Q: The target is a sensor histidine kinase/response regulator from Pacificimonas: MRVLFIEDDDLNRRIVEDMLRVGGADMVGASDAGEGLRIFGEDRFDVVLVDLRMPAVDGFETMKRIRQWDDERRNVPLIVVTADTGERIDDECRAAGADAILLKPVAMRELFEVIADLVVSNPRPPAPPAA

The starting antibody Fv, numbered sequentially along each chain, is: VH: EVQLVESGGGLVQPGGSLRLSCAASGFTDDDFNMHWVRQAPGKGLEWVAYINPNGDSIYYADSVKGRFTISADTSKNTAYLQMNSLRAEDTAVYYCARPPAGPTRLGNYFRYWGQGTLVTVSS VL: DIQMTQSPSSLSASVGDRVTITCRASQSIVIWLAWYQQKPGKAPKLLIYSANRLRSGVPSRFSGSRSGTDFTLTISSLQPEDFATYYCQQNRNIIYTFGQGTKVEIK

Modelled complex:
């Protein structure tokens, strides 16, 4: 299980990395959207975790760019990790292509249950290639 | 603004047929995921059927499989439920319901509901 | 099929009471549970989705929580407009299933 986490806060990245390591997953961290998208283009991941609040390019735009990828990676499970609440935020995440939203602070059990559900039990149907 | 309006309910004899319609209006998206949910008098809610925008993903509850057919005409923003071989236990208010637009990994919860149309199956 | 067992079937409460309604799934549904409110003669209204996320316009006295396969709807201080029937619904696996409902009545 390989996980990309795009999060500008070093402590949050470390906490989630430790949780994933305990569960036997391998995490690659990115400190901003530019770094995250570059790493995403160079490697394959089973799931991507995205923070919404980041300087310059936010999590919504990051997800939109992933969903526009020119190969099957555009279908990667996307999990938002955020402190924000509200139906408007959730609708924006949905429109950007998010598959789930987890509220900070992230509970380890919930994180692994949602990942397992999206990756194994209930995978995202492939989107057709761009015409 | 956003509306779902059911029609086509009425009184029908056991073994008869009835066709329900659900007209959608006021939606700003082109995603036509439509569900039927029914409620027998004095009873709880029962999910009945689903159709996706392309019409290529269709599901039924076991209680209606083989007797009910869901379809859609996206040019009219309307879903249909053809109910054949009706039984007394099919007596219910039938609602159409819809989740938020887009791929629904965030859950297929019903944000939008119509007012319901009553189907009574009785001799 | 995933069975949703809701309890209690009914309860009587006074304005201002704390009300708790529970729903148990027969197997894991992760966080994919919604709560609905229904008044007589009306369609259900969505209150909570994804176990604990509040729909816009729903008062903050409504909350949802999860422990494993057990889900709870809490009304922290019951108001006159909250007397209704409440349903949970799993939406992880089609065929979607509802709990049998909990009727909340005036004491």
């Amino acid at each position: 299980m390989r996980v990309l986490f795009i999060e500008d806060d070093d402590l949050n990245r470390r906490i989630v990395e430790d949780m994933l390591r305990v569960g036997g997953a391998d995490m690659v961290g990115a400190s901003d959207a530019g770094e995250g998208l570059r790493i995403f283009g160079e490697d394959r991941f089973d799931v991507v975790l995205v923070d919404l609040r980041m300087p310059a390019v936010d999590g919504f735009e990051t997800m939109k760019r992933i969903r526009q990828w020119d190969d099957e990676r555009r279908n990667v499970p996307l999990i938002v990790v955020t402190a924000d609440t509200g139906e408007r935020i959730d609708d924006e995440c949905r429109a950007a292509g998010a598959d789930a939203i987890l509220l900070k602070p992230v509970a380890m059990r919930e994180l692994f249950e949602v990942i397992a559900d999206l990756v194994v039990s209930n995978p995202r149907p492939p989107a057709p290639p761009a015409a | 603004e956003v509306q779902l309006v059911e029609s086509g309910g009425g009184l029908v004899q056991p073994g008869g047929s009835l066709r329900l319609s659900c007209a959608a209006s006021g939606f700003t998206d082109d995603d036509f995921n439509m569900h039927w949910v029914r409620q027998a008098p004095g009873k709880g809610l029962e999910w009945v059927a689903y159709i996706n925008p392309n019409g290529d993903s269709i599901y039924y509850a076991d209680s209606v499989k083989g007797r009910f057919t869901i379809s859609a005409d996206t040019s009219k923003n309307t879903a249909y439920l053809q109910m054949n071989s009706l039984r007394a236990e099919d007596t219910a208010v039938y609602y159409c319901a819809r989740p938020p637009a887009g791929p629904t990994r965030l859950g297929n919860y019903f944000r939008y509901w119509g007012q319901g149309t009553l189907v009574t199956v009785s001799s | 099929d995933i069975q949703m067992t809701q309890s209690p079937s009914s309860l009587s409460a006074s304005v201002g009471d704390r009300v708790t309604i529970t729903c148990r799934a027969s197997q894991s549904i992760v966080i994919w549970l919604a709560w609905y409110q229904q008044k007589p003669g009306k369609a259900p209204k969505l209150l909570i989705y994804s176990a604990n996320r509040l729909r816009s316009g729903v008062p903050s006295r409504f909350s949802g929580s999860r422990s494993g396969t057990d889900f709870t709807l809490t009304i922290s201080s019951l108001q006159p407009e909250d007397f209704a029937t409440y349903y949970c619904q799993q939406n992880r696996n089609i065929i979607y299933t509802f709990g049998q409902g909990t009727k909340v009545e005036i004491k």

A: All the structures and binding outcomes here are computed predictions, not measurements.

Q: VH Pro100 rests against target Arg94, and VL Tyr49 hydrogen-bonds to target Asp90. If we make VH P100K and VL Y49F, do we lose affinity?

A: Yes, predicted affinity falls sharply, so the starting design remains the template. The mutant has no reliable modelled placement, leaving the cause unclear.

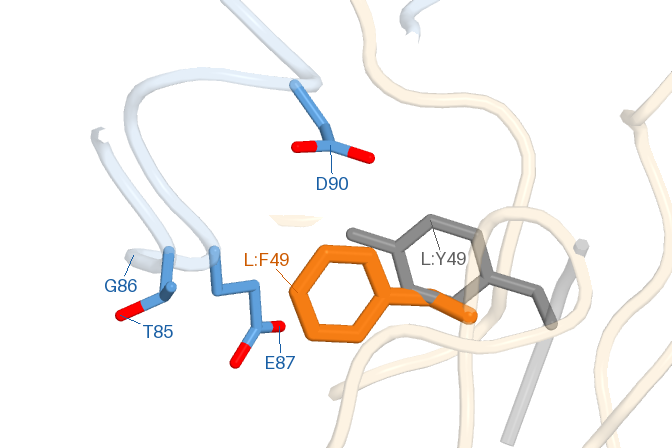
VL Y49F near target Thr85, Gly86, Glu87 and Asp90, with the old side chain gray, the new one orange and target residues blue. These views use one predicted model apiece and draw its polar contacts as dashes; the text counts only contacts that most of the models share.

Q: VH Leu106 contacts target Arg94 and Asp99 through Ile101, VH Asn108 has no steady partner, and VL Arg92 salt-bridges target Asp117. Would VH L106R and N108Q with VL R92K bind better or worse?

A: Better, in the prediction, and this becomes the template. The binder shifts, and VH Arg106 salt-bridges target Asp117 and hydrogen-bonds to its backbone and to Ser121. VL Lys92 keeps its bridge, and VH Gln108 stays unengaged. The new arginine plausibly helps, though its effect is not isolated.

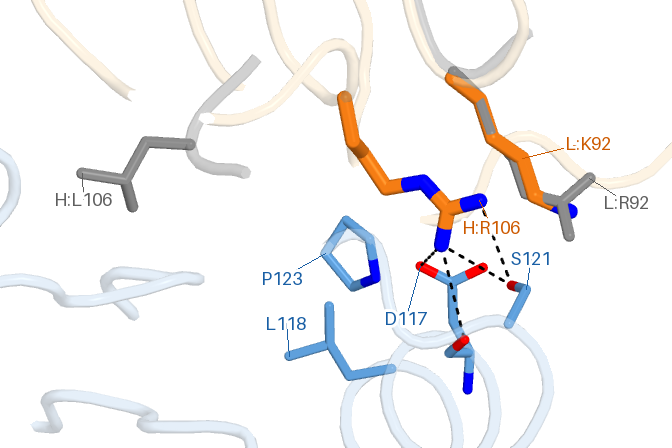
VH L106R and VL R92K near target Asp117, Leu118, Ser121 and Pro123, with the old binder overlaid on the new pose.

Q: VH Arg111 bridges target Glu87 and Asp91 but lies near Arg94, while VL Val30 contacts target Glu113, Val114 and Asp117. How do VH R111E and VL V30T change affinity?

A: They probably lower it greatly. VH Glu111 pairs with target Arg94 and VL Thr30 hydrogen-bonds to target Asp117, but the pose moves and VH Arg106 loses its salt bridge. The gains apparently cannot replace the bridges to the target's acids.

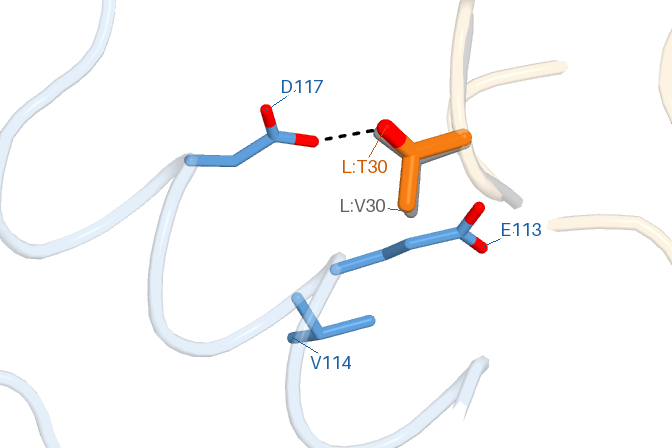
VL V30T beside target Glu113, Val114 and Asp117.

Q: VH Pro103 grazes target Arg124, VH Tyr109 hydrogen-bonds to target Arg94, and VL Val30 lies on the target's Asp117 helix. Do VH P103L and Y109R with VL V30N cost affinity?

A: Yes, a large loss is predicted. No dependable pose emerges, so contacts cannot explain it.

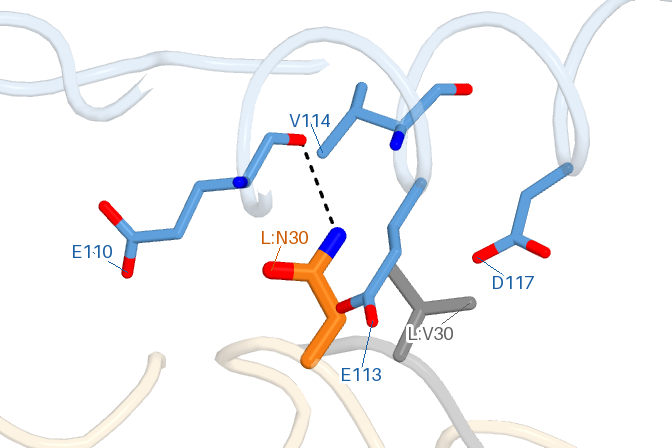
VL V30N with target Glu110, Glu113, Val114 and Asp117.

Q: VL Ile31 leans on target Glu110, and VL Lys92 bridges target Asp117. Would the VL I31L and K92R mutant bind better or worse than the template?

A: It is predicted to bind better, and both mutations carry forward. VL Leu31 only brushes target Glu110 and Val114, VL Arg92 keeps the bridge, and VL Arg53 gains contact with target Ile101. Arginine may pair better with the aspartate, but the contacts do not settle this.

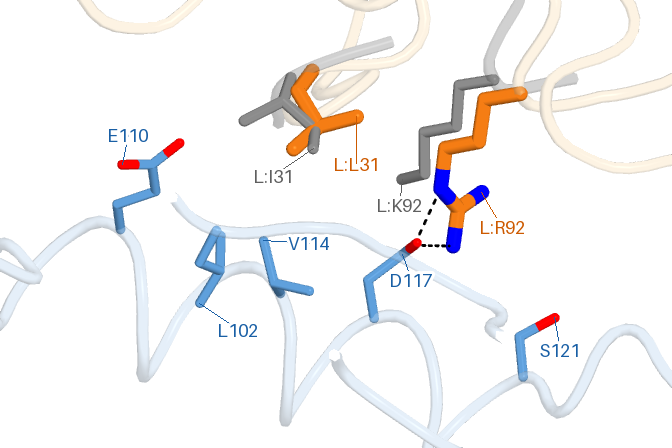
VL I31L and K92R near target Leu102, Glu110, Val114, Asp117 and Ser121.

Q: VH Thr104 has no stable contact, while VH Arg106 engages target Asp117, Leu118 and Ser121. What do VH T104M and R106H do to affinity?

A: They probably lower it. In a shifted pose, VH Met104 meets target Arg94, but VH His106 hardly reaches target Asp117. Shorter and mostly neutral, histidine seems a poor substitute in that salt bridge.

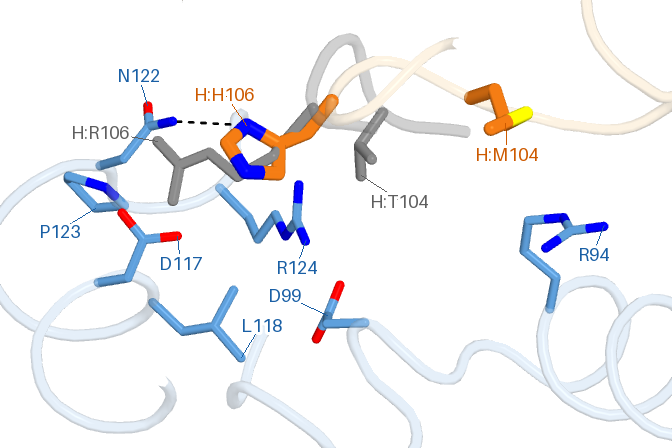
VH R106H and T104M among target residues including Arg94, Asp99, Asp117 and Leu118.

Q: VH Pro103 now lacks a steady partner, and VH Tyr109 hydrogen-bonds to target Arg94. If we make VH P103Y and Y109W, do we lose affinity?

A: Yes, computed affinity falls. VH Tyr103 lies against target Arg94, while VH Trp109 only skims target Glu87. The new packing may not repay the lost hydrogen bond.

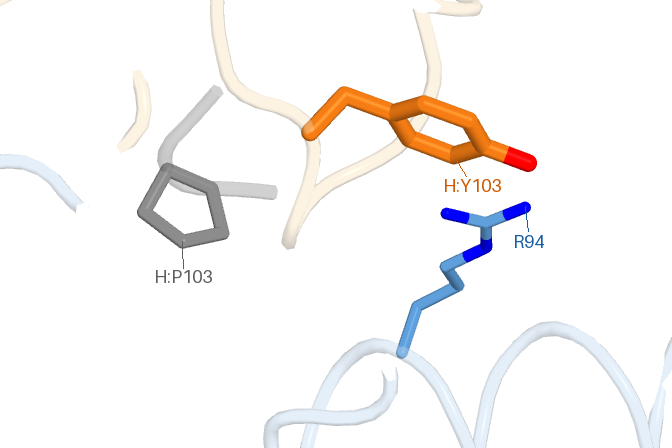
VH P103Y beside target Arg94, with the old binder overlaid on the new pose.

Q: VH Gly102 grazes target Arg94, and VL Trp32 covers target Ala100 and hydrogen-bonds to Asp117. Would VH G102W with VL W32K bind better or worse?

A: Far worse, the model predicts. VH Trp102 contacts target Arg94, but VL Lys32 scarcely meets target Asp117, and VH Arg106 loses its bridge and backbone bond there. The original indole may help seat this part of the interface.

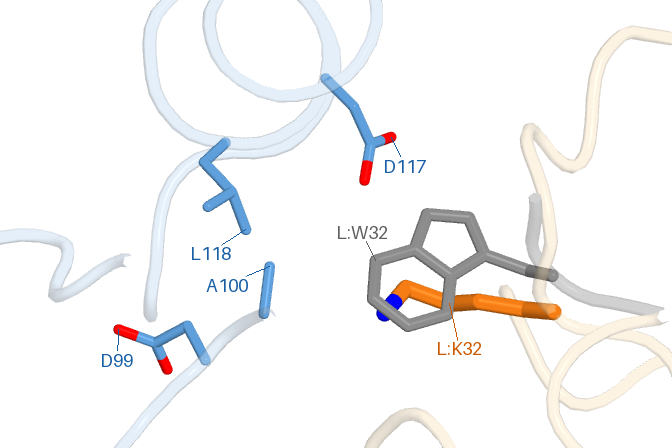
VL W32K near target Asp99, Ala100, Asp117 and Leu118.

Q: VH Arg106 holds target Asp117, and VL Ser56 bonds to target Glu87 through both backbone and side chain. How do VH R106L and VL S56G change affinity?

A: They are expected to lower it. VH Leu106 returns to target Arg94, Asp99 and Ala100, and VL Gly56 keeps only the backbone bond. Both give up polar contacts with acids, so either could be responsible.

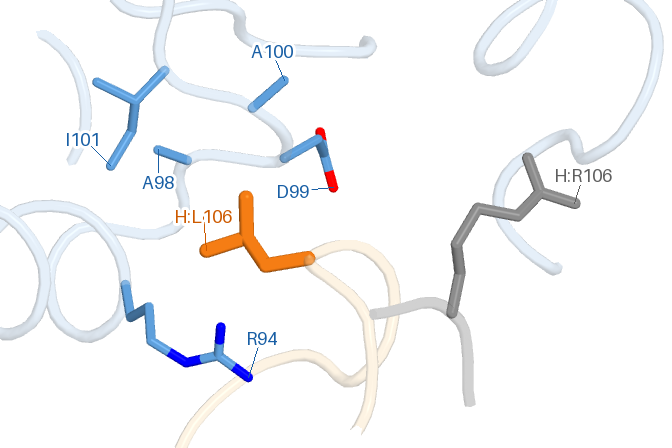
VH R106L near target Arg94 and Ala98 through Ile101, with the old binder overlaid on the new pose.

Q: VH Pro100 sits against target Arg94, while VH Ser57 and Thr104 have no lasting contacts. Do VH S57R, P100S and T104M cost affinity?

A: Yes, predicted affinity drops steeply. VH Arg57 and Met104 find no steady partners, and VH Ser100 merely brushes target Asp91. Proline's packing and rigidity may support the CDR-H3 loop.

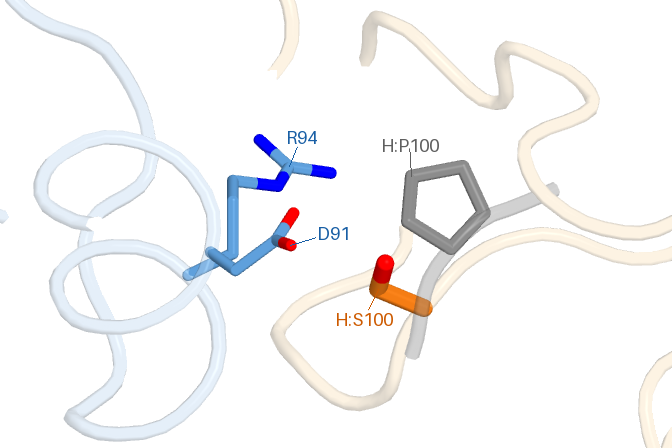
VH P100S beside target Asp91 and Arg94.

Q: VL Tyr49 hydrogen-bonds to target Asp90 and, like VL Arg55, touches target Glu87. Would VL Y49F with R55G bind better or worse?

A: Much worse, by prediction. VL Phe49 still meets target Asp90 but cannot hydrogen-bond, VL Gly55 nearly loses target Glu87, and VH Arg106 loses its backbone bond. Both Y49F mutants fare badly, suggesting the hydroxyl matters, though neither isolates it.

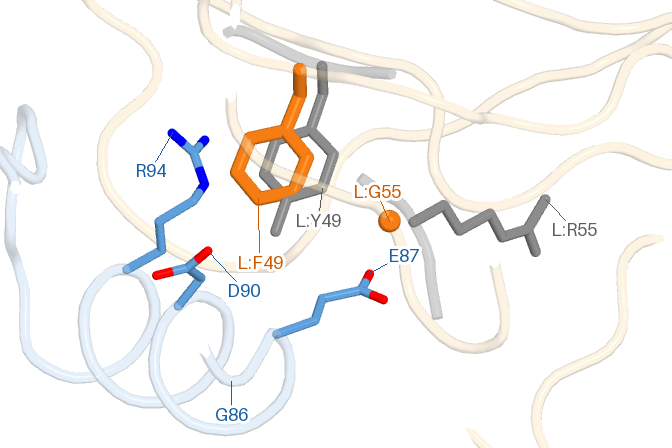
VL Y49F and R55G near target Gly86, Glu87, Asp90 and Arg94.

Q: VH Arg111 pairs with target Glu87 and Asp91, and VL Arg92 with target Asp117. How do VH R111S and VL R92V affect affinity?

A: They probably reduce it severely. Only glancing contacts replace those salt bridges, and VH Arg106 and VL Ser56 also lose hydrogen bonding. Short, neutral side chains seem ill suited to these acidic patches.

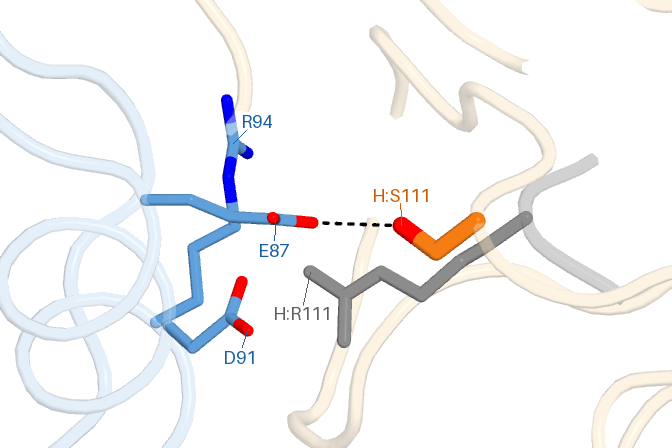
VH R111S with target Glu87, Asp91 and Arg94.

Q: VH Thr104 has no steady partner, and VL Leu31 lightly touches target Glu110 and Val114. If we make VH T104M and VL L31R, do we lose affinity?

A: No, we gain it in the prediction, and this becomes the template. VL Arg31 salt-bridges target Glu110 and hydrogen-bonds to the backbone of target Ile101, which VL Arg53 stops touching. VH Met104 remains unengaged, so arginine's reach and charge are the likelier, though unproven, explanation.

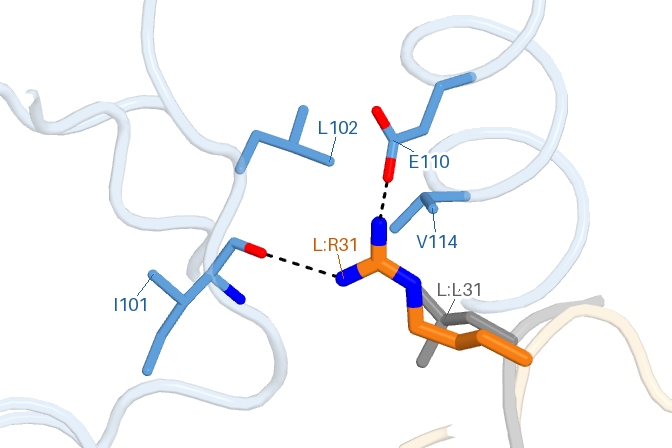
VL L31R near target Ile101, Leu102, Glu110 and Val114.

Q: VH Gly102 now skims target Arg94 and Ala95, and VH Tyr109 skims target Asp91 and Arg94. Would VH G102E with Y109F bind better or worse?

A: The prediction is far worse. Both new side chains contact target Arg94, but VH Glu102 approaches target Asp91, and VH Pro103 loses the packing it has in this template on target Arg94, Gly97 and Ala98. Charge repulsion may contribute, and the loop may need glycine, which would also fit G102W.

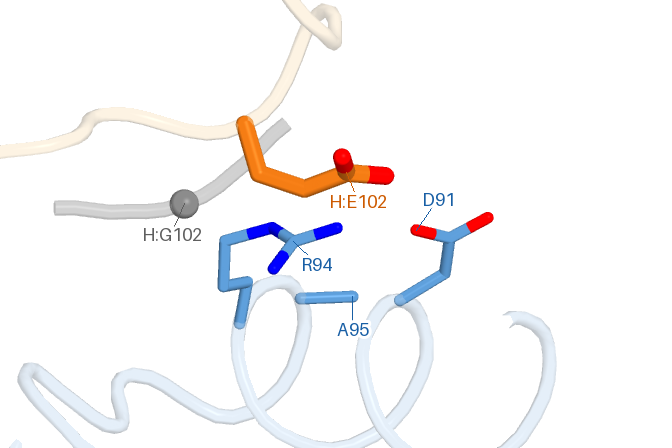
VH G102E beside target Asp91, Arg94 and Ala95.

Q: VL Val30 rests on target Glu113 and Asp117, and VL Arg53 bridges target Asp90. How do VL V30I and R53S change affinity?

A: They probably lower it greatly. VL Ile30 keeps the same partners, but VL Ser53 hardly reaches target Asp90, and VH Pro103 again loses packing. The missing salt bridge is a plausible cause.

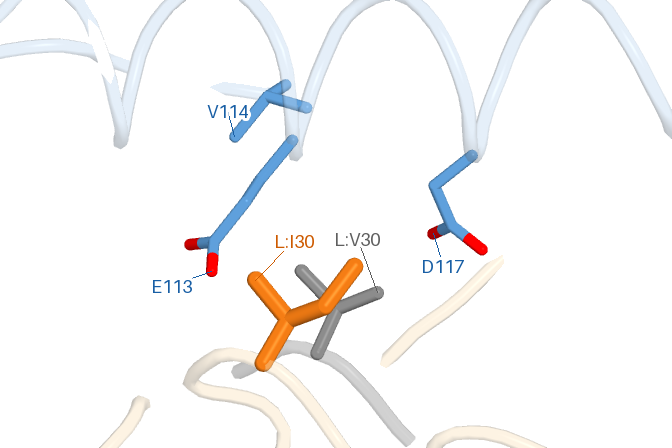
VL V30I with target Glu113, Val114 and Asp117.

Q: VH Arg105, though near target Arg67, bridges target Asp99 and bonds to Asn122 and the Asn75 backbone. VL Ser56 bonds to target Glu87. Do VH R105I and VL S56H cost affinity?

A: Yes, modelled affinity falls a long way. The pose shifts, VH Ile105 has no steady contact, and VH Pro103 loses packing, although VH Met104 reaches target Asp99. VL His56 keeps the backbone bond but not the side-chain one. The lost polar contacts probably matter.

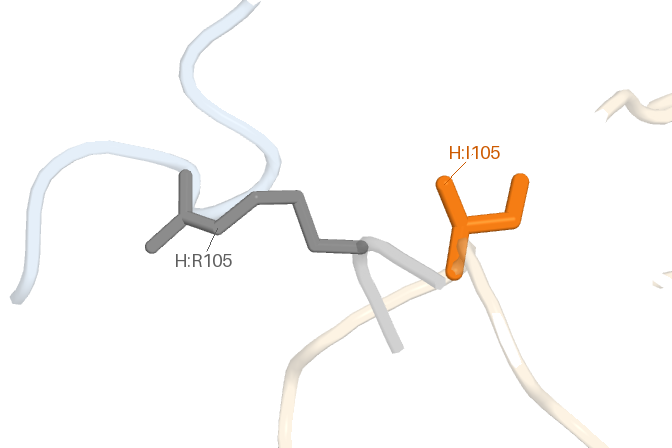
VH R105I, with the old binder overlaid on the new pose and no target residue near enough to draw.

Q: VH Arg106 and VL Trp32 both bond to target Asp117, and touch target Leu118 and Ala100 respectively. Would VH R106K with VL W32K bind better or worse?

A: Far worse, as computed. VL Lys32 bridges target Asp117 but leaves Ala100, and VH Lys106 only grazes target Asp117 and Asn122. Positive charge alone apparently cannot replace the shapes and hydrogen bonding of arginine and tryptophan.

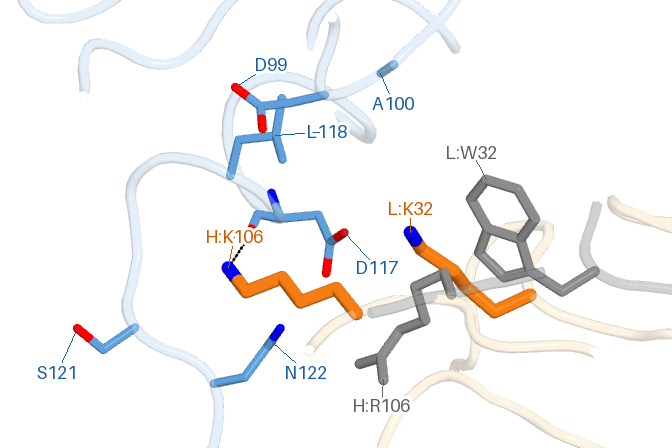
VH R106K and VL W32K near target Asp99, Ala100, Asp117, Leu118, Ser121 and Asn122.

Q: Which design is best overall?

A: It carries VH T104M, L106R and N108Q plus VL I31R, with VL Arg92 restored. Its interface is confidently modelled, and it is predicted to bind far better than the start: VH: EVQLVESGGGLVQPGGSLRLSCAASGFTDDDFNMHWVRQAPGKGLEWVAYINPNGDSIYYADSVKGRFTISADTSKNTAYLQMNSLRAEDTAVYYCARPPAGPMRRGQYFRYWGQGTLVTVSS VL: DIQMTQSPSSLSASVGDRVTITCRASQSIVRWLAWYQQKPGKAPKLLIYSANRLRSGVPSRFSGSRSGTDFTLTISSLQPEDFATYYCQQNRNIIYTFGQGTKVEIK

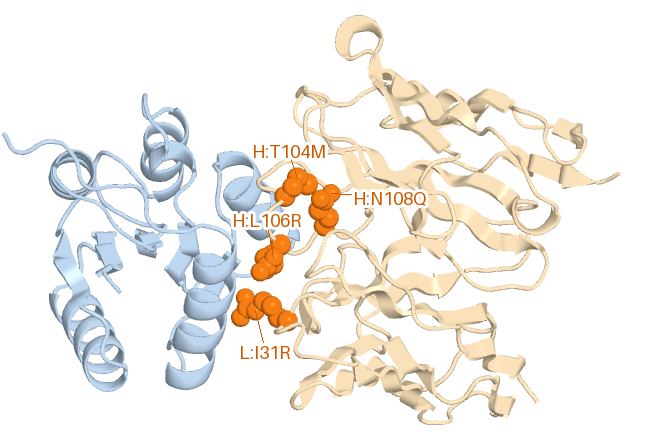
The final complex, with the target pale blue, the binder pale orange and side chains that differ from the start as orange spheres.

Q: What does this target want from a binder?

A: The predictions favor arginines that reach its acidic residues: VH Arg105 to target Asp99, VH Arg106 and VL Arg92 to target Asp117, VH Arg111 to target Glu87 and Asp91, VL Arg31 to target Glu110, and VL Arg53 to target Asp90. VL Arg66 also bridges target Glu113, but is never varied.

They also favor side chains that both pack and hydrogen-bond, namely VL Trp32, Tyr49 and Ser56, along with compact VL Val30, and VH Pro100, Gly102 and Pro103 near target Arg94. Because the mutations come in groups, each preference is an inference. The predictions argue against shortening or reversing the charge of the bridging arginines, removing hydroxyls that meet acids, enlarging the loop residues beside target Arg94, and trading the VL Trp32 ring for charge alone.